Researcher: A cysteine sits among lysines and arginines at this site on the target, a Replication factor A C-terminal domain-containing protein from Dendrobium.

The target sequence is: MADLFKIITSELLTGEMKYYATKVIIKGLQQEESIWYSSCNICKSKVTINEDVVHCAKCSKENIDYSLRYVLKLYVEDDTSNAIFTLSDSEAESIISVPVSELENIKVTSIEEYIKIVKNSCDKEMTFIIKAKDKICGNRTFRSLTVQSIKKDSHEINHGI

The starting minibinder, 85 residues long, is: QNEIDRYIEQMLEGLENEDFGTFIQAARNLVKLLENNPRLSQRQKELVRRIIDRFFDFLYYNGILPEEEEDEIFDLLKKIYKYIQ

Modelled complex:
């Protein structure tokens, strides 16, 4: 089990990825108003929809099939540091606890219920498997921290039964 | 040169609008042009450096970007960066 300080400060060689198991507290989503997008079923890029015409600029095609796809960023902490973890797909759905299409309908129907659902993840303790990779261009570096899986915490077993 | 400026402008516009499909397509086209005609003016180099800086700022401060798009953008930016060193 690694702490966030180690995950953030450990050296990575060019192109290297390291995987860490880490236990953190979710403090919130970095943003709550846009946690999904319309994803091209071919290339997963964001599509545009104008007057019922669905266009994928990356594929250069019109009337592409698309699906809603979660992409969210969690603000997390432990006793050593804080970080932002990126989640998508099933890992994001596991955190939100609602399928993305259902959450979209809820947002349209009741913004109050939407906010409640999105904030429900706050203050939960979770164990994640994180992939760390340095993304470098020129003199700029960004350490990407992407959730690969969520480990079931044995402490949760005693509350829901 | 007009084509190079057009693709750089499309990259800036895609970044501003968070339309990374457009950004990627413009970047792919720019790479193709540079492979055939590898000359950028100083102004074009400065615009590319601005694009790179703003992309990192987007990632750092709140960017929502699918990992697949992020990975391709980095690969494309690395290729373009070779021409502005």

How do they meet?

Modeller: Binder helices 3 and 4 flank that cysteine, target C137, and pair their acidic side chains with the target's basic ones. The loop between them reaches target Y37 and K73. Every structure and binding verdict here comes from computation, not measurement. Each trial places substitutions in the incumbent, the best binder so far.

Researcher: Is binding enhanced by I24Q+Y81Q?

Modeller: No, it is predicted to be diminished. In helix 2, Q24 gives up the contact I24 makes with target K58. In helix 4, Q81 still lies against target C137 and G138. Losing hydrophobic surface may be the cost, at either position.

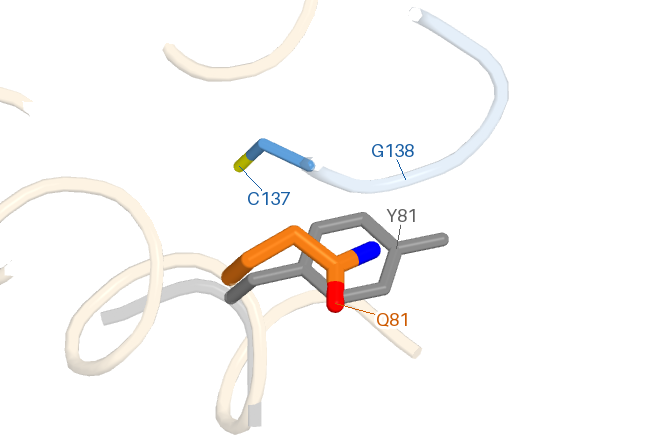
Y81Q is shown with the old side chain gray, the new one orange, and target C137 and G138 blue. Dashes in these pictures mark polar contacts in a single prediction; only those that persist from model to model count as bonds in the text.

Researcher: Does Y61Q+E72R lose or gain affinity?

Modeller: Neither, by prediction, so the starting design stays. Binder position 61 has no stable target contact before or after. E72R replaces a salt bridge to target K58 with a close approach of like charges, which suggests that this bridge contributes little.

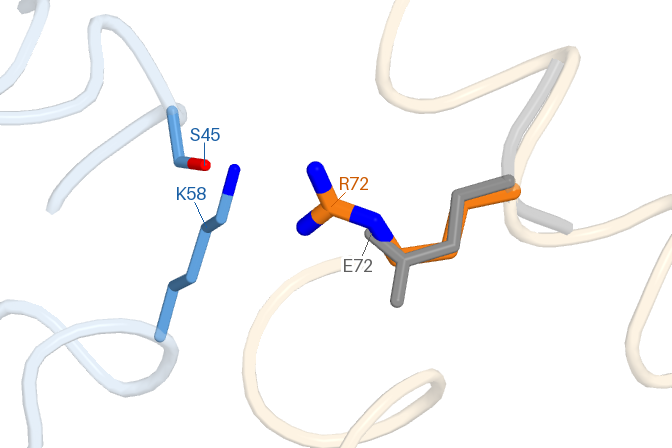
E72R is shown with target S45 and K58.

Researcher: Is the interaction likely to be reinforced by F56V+I64G?

Modeller: Yes, it is predicted to be reinforced, and this becomes the incumbent. In helix 3, F56 spreads across target K135 to C137 and R140 to F142, whereas V56 meets only R140. In the loop, I64 rests against target V71 and K73, whereas G64 only grazes the surface. Binder N62 gains a backbone hydrogen bond to target K73, and binder I52 reaches target R140. Smaller residues may let their neighbours settle closer, though neither substitution can be credited alone.

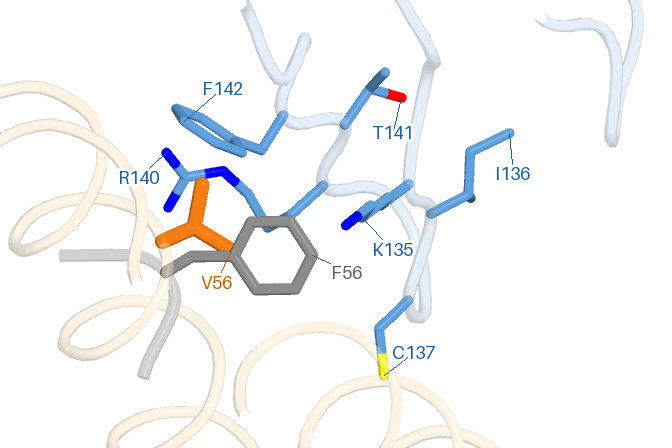
F56V is shown with target K135, I136, C137, R140, T141 and F142.

Researcher: Judge Y60I+E72K: does binding drop?

Modeller: No, predicted binding holds steady, and the incumbent stays. Binder Y60 leans on target F142, which I60 merely brushes. Binder K72 touches target K58 without the salt bridge, so that pairing again looks dispensable.

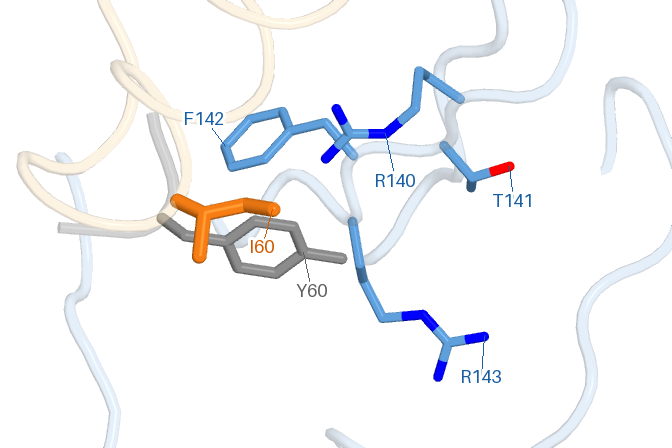
Y60I is shown with target R140, T141, F142 and R143.

Researcher: Does G21L+F74Q enhance binding?

Modeller: No, modelled binding is greatly diminished. Binder F74 covers target K135, I136 and C137, while Q74 hydrogen-bonds to the I136 backbone but leaves C137. Binder L21 finds target K46, and binder D53 loses its backbone hydrogen bond to target R140. A polar amide may be a poor replacement for the ring, but added bulk at binder position 21 could also be responsible.

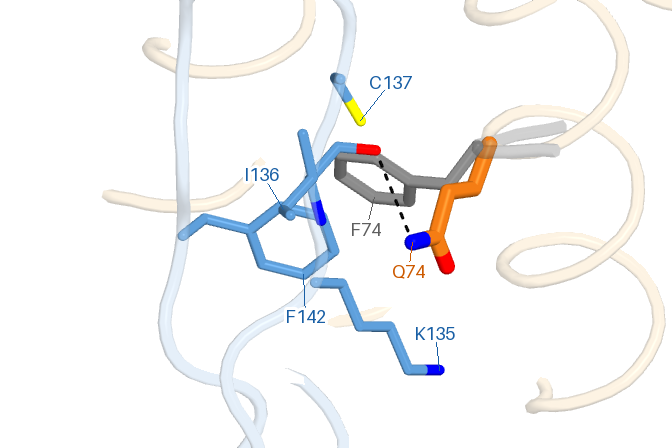
F74Q is shown with target K135, I136, C137 and F142.

Researcher: Does P66M+F74W gain or lose affinity against the incumbent?

Modeller: It loses predicted affinity. Binder M66 keeps the proline's contact with target Y37 and adds V71 and S88, while W74 has the same partners as F74. However, binder L77 comes off target C137, so the larger ring may disturb how helix 4 sits.

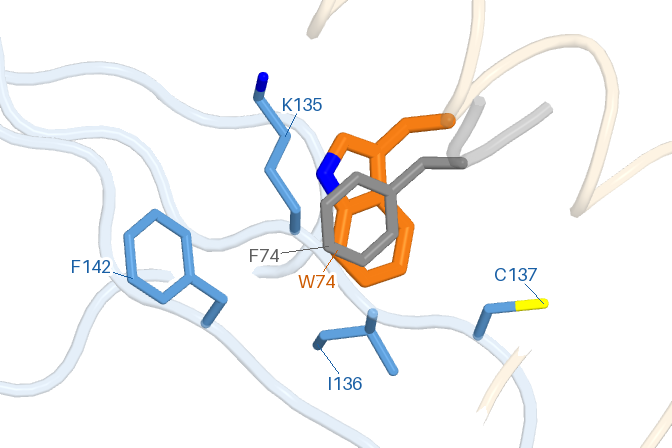
F74W is shown with target K135, I136, C137 and F142.

Researcher: Is Y61M+P66I likely to reinforce the interaction?

Modeller: Yes, the prediction is a stronger interaction, and both substitutions carry forward. Binder I66 keeps target Y37 and adds K46, while M61 gives up a backbone hydrogen bond to target Q30. The backbone bond to target K73 passes from binder N62 to G63, which also bonds to target T86. Removing proline's ring constraint may help the loop fit the target's strands, though the two effects are not separated.

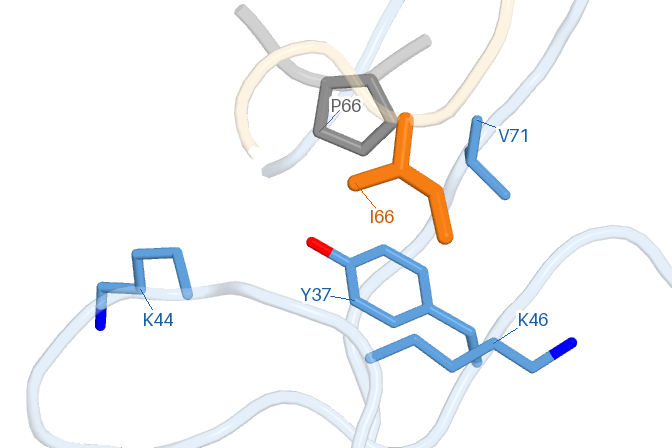
P66I is shown with target Y37, K44, K46 and V71.

Researcher: Does binding drop with R28Q+Y81H?

Modeller: No, it is computed to hold steady, and neither is kept. Binder Q28 preserves the hydrogen bond to the backbone of target A57 and adds one to S60. Binder H81 touches target C137 as well as G138. The extra contacts bring no evident benefit.

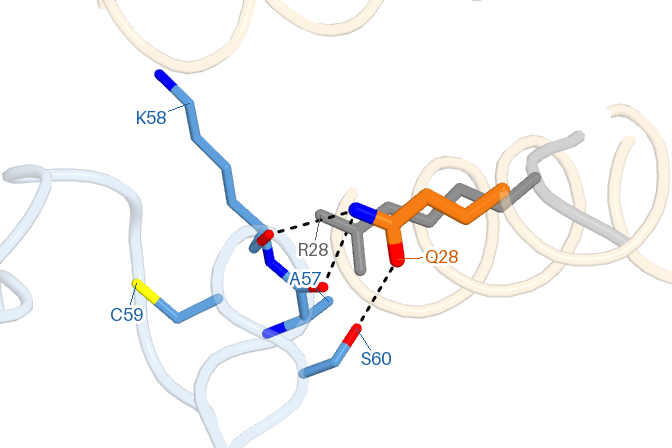
R28Q is shown with target A57, K58, C59 and S60.

Researcher: Is binding enhanced by L59V+L77I?

Modeller: No, it is expected to be diminished. Binder V59 still meets target F142, and binder I77 still meets target C137, but binder I52 loses target C137 and R140. Both new residues branch next to the backbone, which suits helices less well than leucine and may shift the packing.

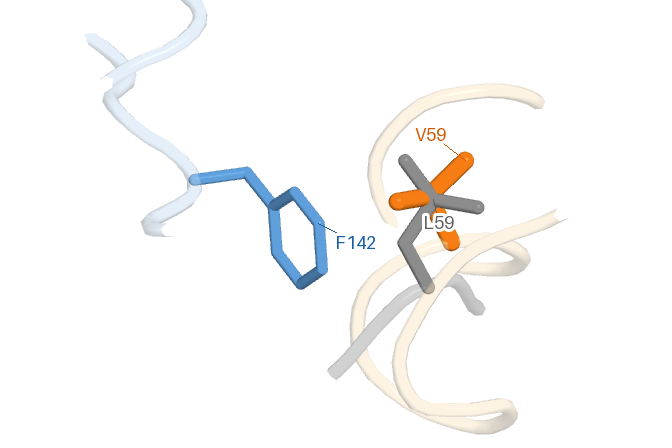
L59V is shown with target F142.

Researcher: Which way does affinity move with R28Q+G64L?

Modeller: Predicted affinity falls. Where glycine hardly touches, binder L64 presses against target S34, V71, L72 and K73, while helix 3 loses packing at target R140 and T141. Binder Q28 has no lasting contact this time. Since R28Q is tolerated alongside Y81H, bulk in the loop is the likelier cause.

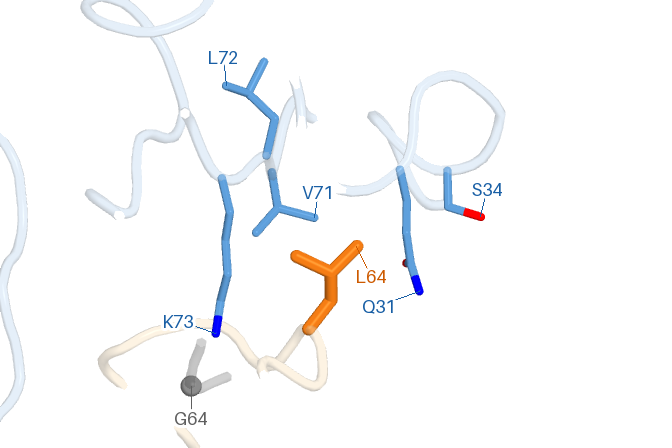
G64L is shown with target Q31, S34, V71, L72 and K73, the old binder laid onto the new pose.

Researcher: Would D53Y+I66W reinforce the interaction?

Modeller: No, the prediction has it undermined. Binder Y53 gains a hydrogen bond to target N139 but forfeits the salt bridge to R140. Binder W66 trades target Y37 and K46 for K44. Either the lost charge pair or the altered loop contact could explain it.

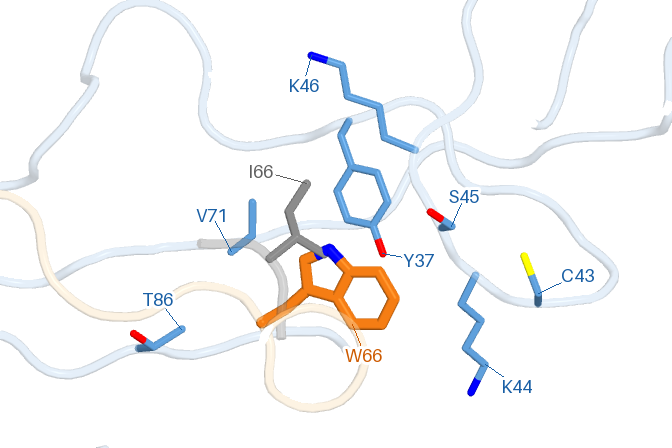
I66W is shown with target residues including Y37, K44 and K46.

Researcher: Judge G64V+E72L: does binding drop?

Modeller: Yes, modelled binding drops steeply. Binder V64 skims target Q31, S34 and V71 instead of K73 and F142, and binder G63 loses its bond to target T86. E72L removes only a faint contact with target K58. With other replacements at binder position 72 tolerated, suspicion falls on losing glycine, which permits backbone shapes that valine resists.

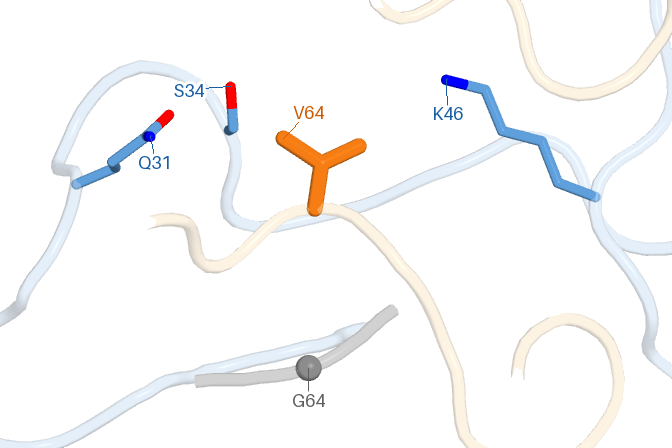
G64V is shown with target Q31, S34 and K46, the old binder laid onto the new pose.

Researcher: Does E68V+E69W enhance binding?

Modeller: No, predicted binding is sharply diminished. Binder E68, early in helix 4, lies against target K44 and S45 and forms a salt bridge with R69. Valine abandons these for target K58. Binder W69 engages target S45 and K46 more than E69 does, but stripping acids from beside this basic patch probably outweighs that.

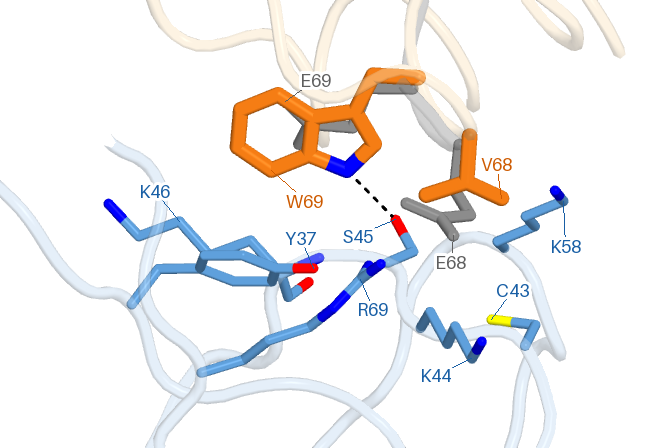
E68V+E69W is shown with target residues including K44, S45, K46, K58 and R69.

Researcher: Does E67D+F74L lose or gain affinity?

Modeller: It loses computed affinity. The shorter binder D67 drops glancing contacts with target K131 and K135. Binder L74 keeps target K135 and C137 but misses I136. Phenylalanine may fit this stretch best, though each replacement comes with another substitution.

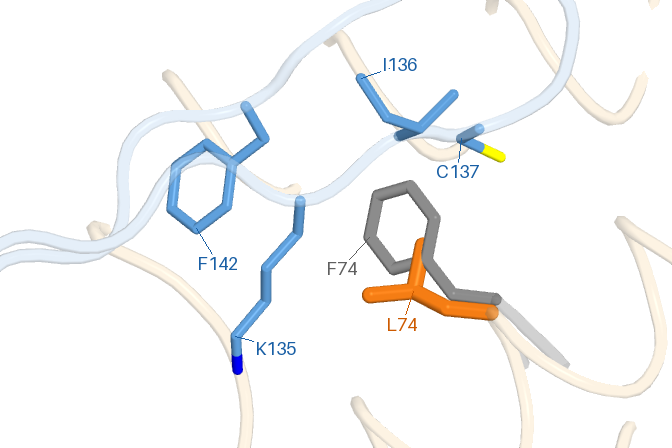
F74L is shown with target K135, I136, C137 and F142.

Researcher: Is the interaction likely to be reinforced by Q25D+L59A?

Modeller: No, it is predicted to be severely undermined. Binder position 25 makes no persistent contact in either form. Binder A59 still touches target F142, but binder I52, Y60 and G63 lose interactions with target R140, T141 and K73, respectively. As with L59V, a shorter side chain may support the surrounding interface less well.

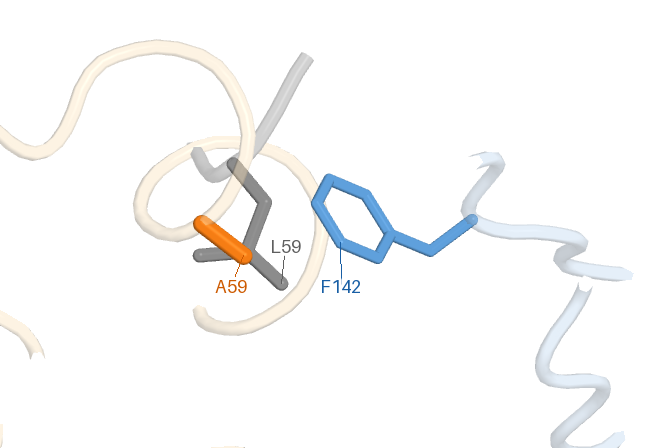
L59A is shown with target F142.

Researcher: Does binding drop with V56Q+I66F?

Modeller: Yes, a large drop is predicted. Binder Q56 stays against target R140, and binder F66 keeps target Y37 while swapping K46 for K44. Helix 3 loses packing elsewhere on target R140 and T141. Either larger side chain might unseat it.

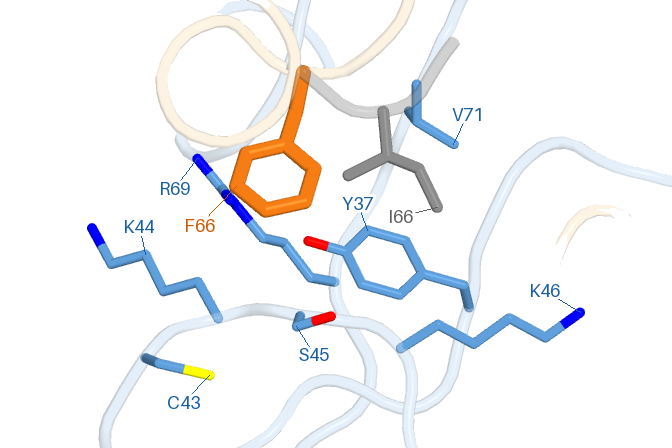
I66F is shown with target residues including Y37, K44 and K46.

Researcher: Which design comes out best overall?

Modeller: The one carrying F56V+Y61M+I64G+P66I. It is predicted to bind better than the start, with a confidently modelled interface.

Its sequence is: QNEIDRYIEQMLEGLENEDFGTFIQAARNLVKLLENNPRLSQRQKELVRRIIDRFVDFLYMNGGLIEEEEDEIFDLLKKIYKYIQ

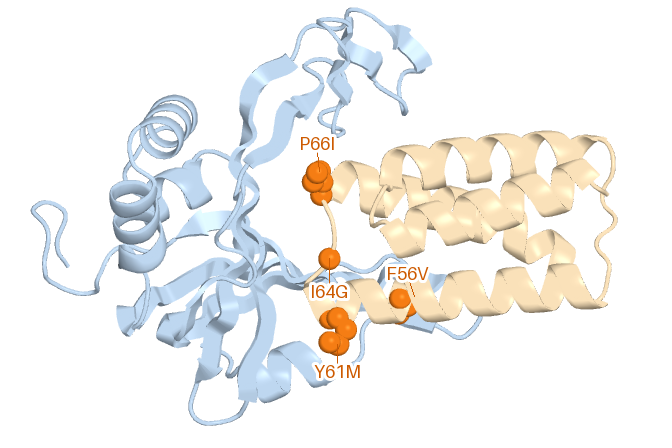
The final complex is shown with the target pale blue, the binder pale orange, and side chains that differ from the start as orange spheres.

Researcher: What does this target want from a binder?

Modeller: The predictions favor acids facing its basic residues: binder D53 and D57 at target R140, binder E68 at target R69, and binder E70 and D71 at target K135. Among these they favor closely sized hydrophobic residues: binder L59 against target F142, and binder I52, F74 and L77 around target C137.

They also favor a compact valine at binder position 56, glycine at 64 beside the backbone hydrogen bonds of G63, and isoleucine at 66 against target Y37 and K46. Binder positions 28, 60 and 72 appear more forgiving.

Because the substitutions come in pairs, these preferences are inferences, and some rest on contacts alone. On the binder, the predictions argue against bulk at 64, aromatics at 66, shortening L59, replacing F74, or removing the acids at 53 and 68. A side chain that gains contacts of its own can still cost its neighbours theirs.